# Designing a minibinder against a DUF3106 domain-containing protein from Gallionellaceae

Target sequence: MNTMMKTLLAAGLIASFNLSVQAAEIPSAGSPGIQEHMERMKNMTPEQRAMEREAMHRKMEKLSPEQRAEKRREMRAYMEKMTPEERAKRHEEMRREWDSMTPEQRAEKRSKMREHWEKMTPEERAEHQKEMHERYEKLPPDERAARRTEMRERFEKMTPEERKQFRKDMKDIMPGLMAPPAR

Starting binder: IDEEFLFELFMIYLNSEDESDDEITKKLKRKQKRRGYSEEESRKVISFLQILVYIGFDSFFFFFFF

Predicted complex (target, then binder):
């Protein structure tokens, strides 16, 4: 794989602003490292982070299922090195980013997430679900309690229409987050 | 699993303020067993609910990709 991913991705459009910031050539390794991706994002504005995430998604779509699995393992290893305090800080930062979005921006983000989910194979979805469950299992009890409270608060702040949509989404997503029912 | 029962289990999970995760899990297993769900089916539903509640459908998909 040629490492001109900066050239192949919409980074060309983004890079009319970010080209000078990303002008330093990133040495080509057959695929981008998760640690490098996460470190780059620490110094970006919210707009730059969104563009970098989309670029990473496009790179991931071009990888084989085995290569994508390797990237997921790298992300898991990166996450496992975090202390509980570091995980909580990152969660709070992501929460703030999400809460700062308009309803229209959140709807667009959900649509993109669903699109990416639908492009996964059933095997990839099952592995992703397993990974998410393993991360749940590693959450300390205090962090689990805080997250449950947060979800309850979010649900209580929804309008009746938003709750109706959430209920439909929950039913529609469950088969994709779990192995298909045995037939 | 029908939508109404799944949502009922979700609401029980969400509103169990004074219970540990293990206690909530036992409660959900009993409710599913009374409805005739197998152990495997019950475990899958609970895993889905745990991901949903603790990861947050909106927040966690955002997190994994960013």

All structures and binding effects described here are computed predictions, not measurements.

## 1. Positions 7, 14, 17 and 53

What happens when the starting binder takes F to Y at position 7, L to E at position 14, E to N at position 17 and V to A at position 53?

This variant is predicted to bind far worse, so the starting binder remains the template, the best design so far. Binder E14 keeps target R152 but loses M151 and F155, suggesting that charge suits this greasy patch poorly. No mutation is tested alone, however.

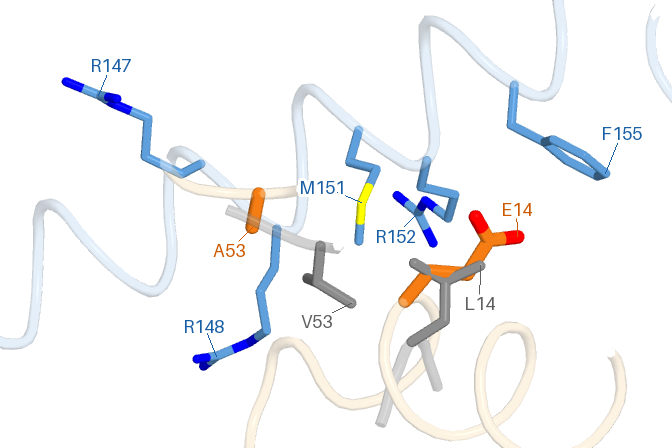
L to E at position 14 and V to A at position 53 (old side chains gray, new orange) near target M151, R152 and F155 (blue). Only one of the repeated predictions is pictured each time, with dashes for its possible hydrogen bonds; the discussion ignores those that don't recur across predictions.

## 2. Positions 25, 60 and 65

What follows from T to K at position 25, F to P at position 60 and F to Y at position 65?

Predicted binding improves, making this variant the template. In a shifted pose, binder P60 meets target F166, D169 and M170, while Y65 trades target H57 for R53, M94, M113 and a hydrogen bond to K109. Binder K25 makes no lasting contact. Credit cannot be divided.

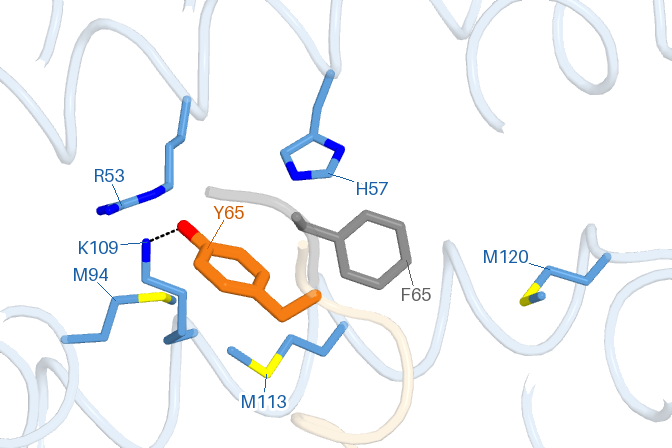
F to Y at position 65, with target R53, H57, M94, K109 and M113.

## 3. Position 54

How does Y to L at position 54, in the binder's third helix, fare?

It is predicted to bind far worse. Leucine keeps the backbone hydrogen bond to target R147 but no longer packs against R147 or L139. The larger aromatic ring is probably needed to span this site.

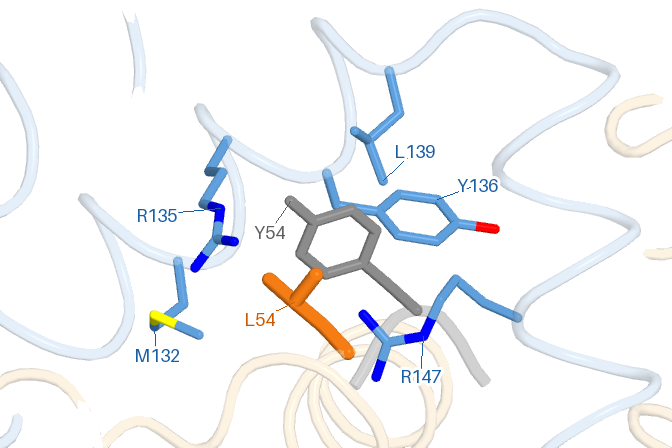
Y to L at position 54, with target Y136, L139 and R147.

## 4. Positions 10, 45 and 62

What about F to Q at position 10, V to I at position 45 and F to G at position 62?

The variant is predicted to bind worse. Binder I45 adds target M178, but Q10 gives up M151 and F166, and G62 releases M94, W98 and M113. Losing either ring could be responsible.

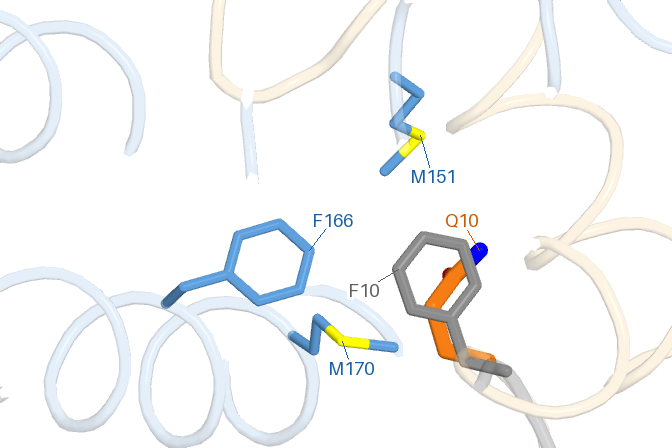
F to Q at position 10, with target M151, F166 and M170.

## 5. Position 47

What does S to Y at position 47 do?

Predicted binding worsens. Both side chains touch target H133, but the pose shifts and binder Y13 loses its hydrogen bond to target Y136. The bulkier ring may displace the third helix.

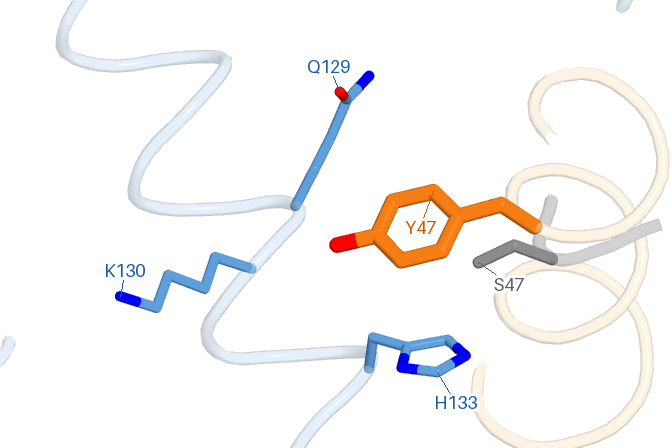
S to Y at position 47, beside target H133.

## 6. Positions 21, 24 and 64

How do D to E at position 21, I to H at position 24 and F to L at position 64 combine?

Together they are predicted to bind worse. Binder E21 keeps the salt bridge to target R144 but not R148, which H24 only grazes. Binder L64 leaves target W117, M120, H128 and I173. Any of these losses may matter.

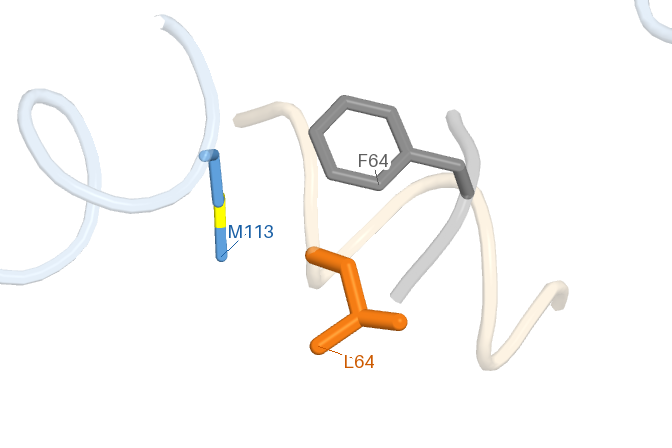
F to L at position 64 near target M113, with the old binder overlaid on the new pose.

## 7. Position 65

What comes of Y to E at position 65, in the binder's tail?

Predicted binding is about unchanged, and the template stays. Glutamate gives up target R53, M94, K109 and M113, merely brushing R90. The tyrosine's contacts seem dispensable, or are offset elsewhere.

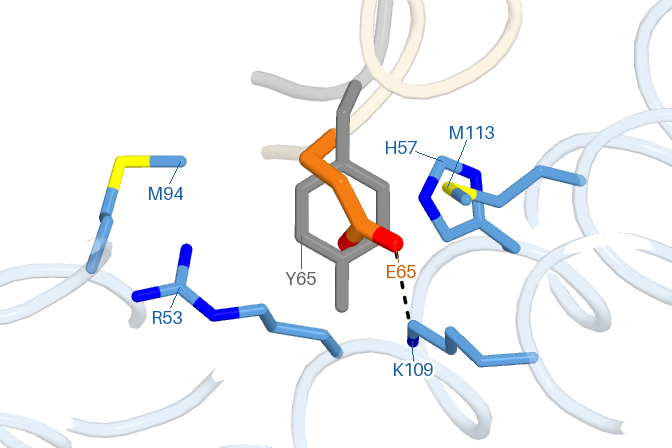
Y to E at position 65, with target R53, M94, K109 and M113.

## 8. Positions 48, 53 and 56

What results from F to M at position 48, V to D at position 53 and G to E at position 56?

The variant is predicted to bind far worse, and its placement is too uncertain to read contacts from. In the template, F48 lies against hydrophobic target M170, I173, M174 and L177, V53 against R147 and R148, and G56's backbone bonds to R154. The culprit is unknown.

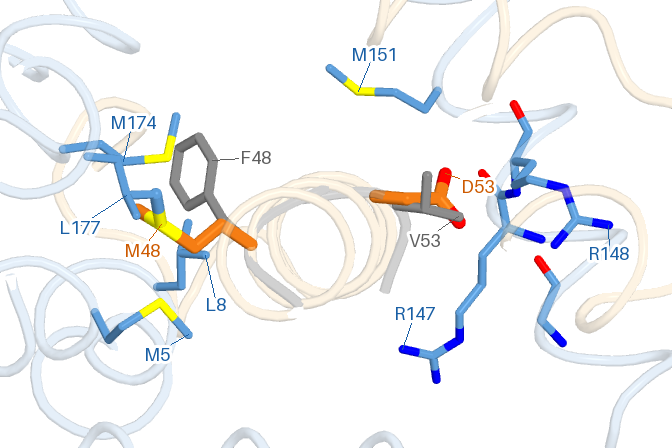
F to M at position 48 and V to D at position 53, with target R147, R148, M174 and L177.

## 9. Position 10

How does F to M at position 10, in the first helix, turn out?

Methionine is predicted to bind worse. It keeps target F166 and M170 but swaps M151 for F155 as the pose shifts. A flexible chain may fill this hydrophobic site less well than a flat ring.

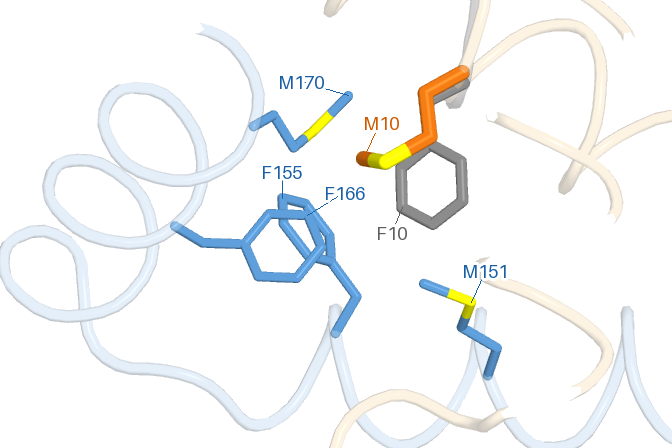
F to M at position 10, with target M151, F155, F166 and M170.

## 10. Position 50

What is the effect of Q to V at position 50?

Predicted binding gets worse. Valine still touches target H133 and Y136, but cannot make glutamine's hydrogen bond to H133, which probably helps seat the third helix.

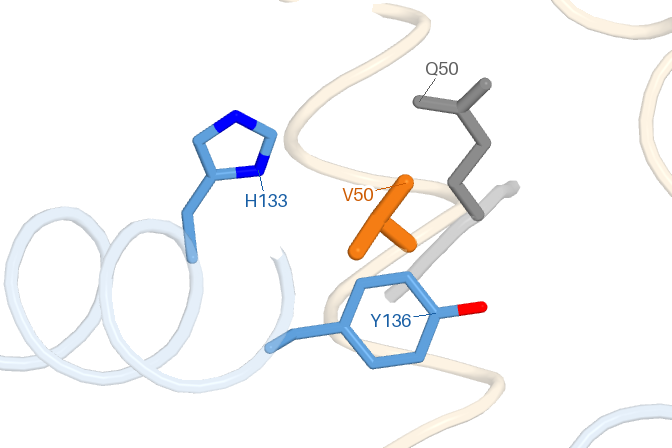
Q to V at position 50, with target H133 and Y136.

## 11. Position 10

How does F to R at position 10 compare?

Arginine is predicted to bind worse. Like glutamine and methionine, it loses target M151, suggesting that phenylalanine best fits this site. It also brings charge among nonpolar residues.

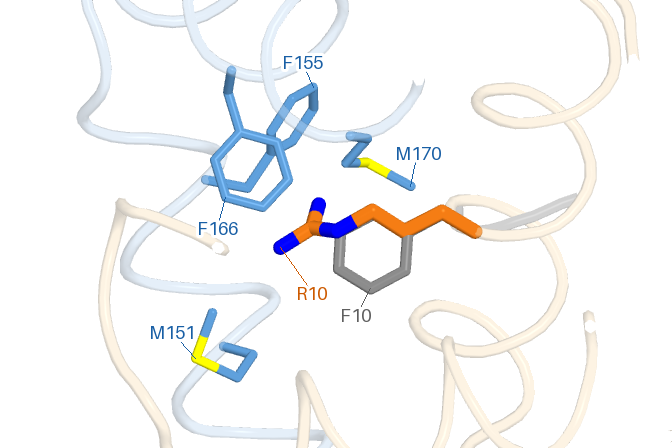
F to R at position 10, with target M151, F166 and M170.

## 12. Positions 7, 14, 51 and 64

What happens with F to L at position 7, L to V at position 14, I to A at position 51 and F to I at position 64?

This variant is predicted to bind better and becomes the template. Binder L7 retains target F155 and R167, V14 retains M151 and R152, and A51 retains M132 and H133. Binder I64 keeps target W117 and M120, exchanging H128 and I173 for H57 and M113. Smaller nonpolar side chains seem sufficient here, though none is tested separately.

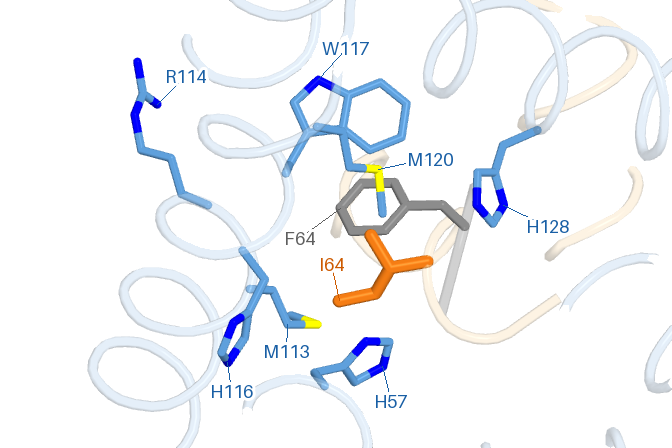
F to I at position 64, with target H57, M113, W117 and M120.

## 13. Positions 15, 50 and 54

What about N to Y at position 15, Q to Y at position 50 and Y to D at position 54?

Predicted binding is far worse. Binder Y15 gains a hydrogen bond to target E156, while Y50 loses the one to H133. Binder D54 forms salt bridges with target R135 and R147 but abandons the ring's packing. Given variant 3, that loss is a likely contributor.

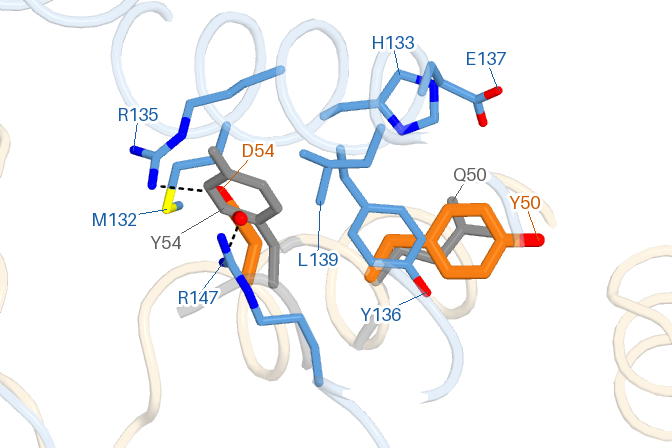
Y to D at position 54 and Q to Y at position 50, with target H133, R135 and R147.

## 14. Position 59

How does S to M at position 59, in a binder loop, fare?

It is predicted to bind worse. Methionine keeps target R110 and adds I173, while nearby backbone hydrogen bonds to target H91 disappear. The contacts offer no clear explanation.

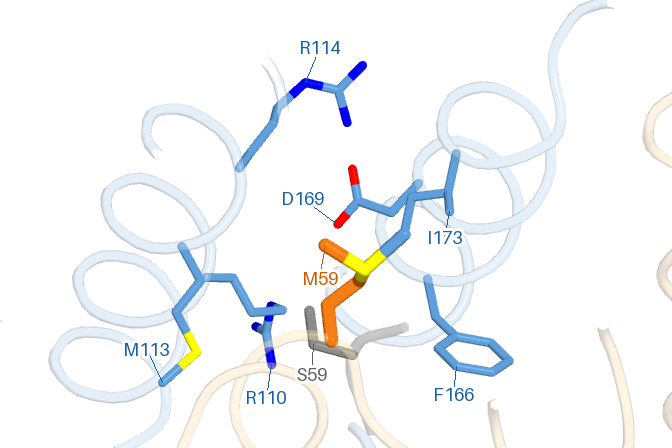
S to M at position 59, with target R110 and I173.

## 15. Position 66

What does F to Q at position 66, the binder's C-terminus, do?

Glutamine is predicted to bind better, and this variant becomes the template. The residue leaves target H91, M94 and M132 for M75 and backbone hydrogen bonds to H37 and R53. Binder S59 gains a hydrogen bond to target D169. Removing the ring may let the tail settle more favorably.

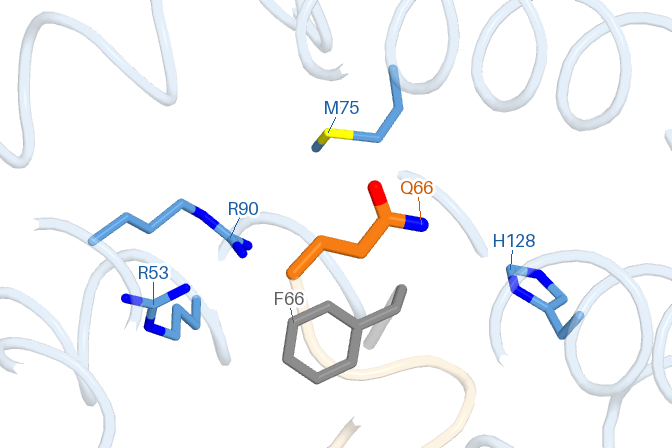
F to Q at position 66 near target R53 and M75, with the old binder overlaid on the new pose.

## What this target wants

The best design carries the mutations of variants 2, 12 and 15 and is predicted to bind far better than the start: IDEEFLLELFMIYVNSEDESDDEIKKKLKRKQKRRGYSEEESRKVISFLQALVYIGFDSPFFFIYQ

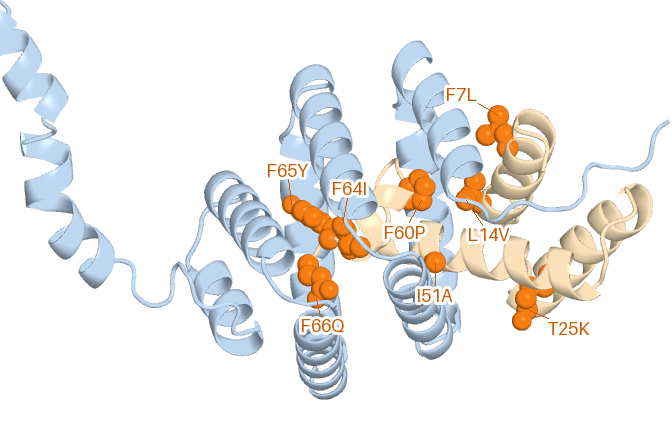
The final complex, with the target pale blue, the binder pale orange and changed side chains as orange spheres.

The predictions favor aromatic rings at binder positions 10, against target M151, F166 and M170, and 54, against Y136, L139 and R147. They also favor a hydrogen-bonding Q50 facing target H133, small serines at 47 and 59, and glutamine over phenylalanine at 66.

Less certainly, because these changed only in groups, they favor keeping binder D21 beside target R144 and R148, hydrophobic F48, V53 and F62, and modest nonpolar side chains at 7, 14, 51 and 64. Position 65 tolerates either tyrosine or glutamate.

The predictions argue against replacing the rings at 10 and 54, even for salt bridges, and against adding bulk at 47 or 59.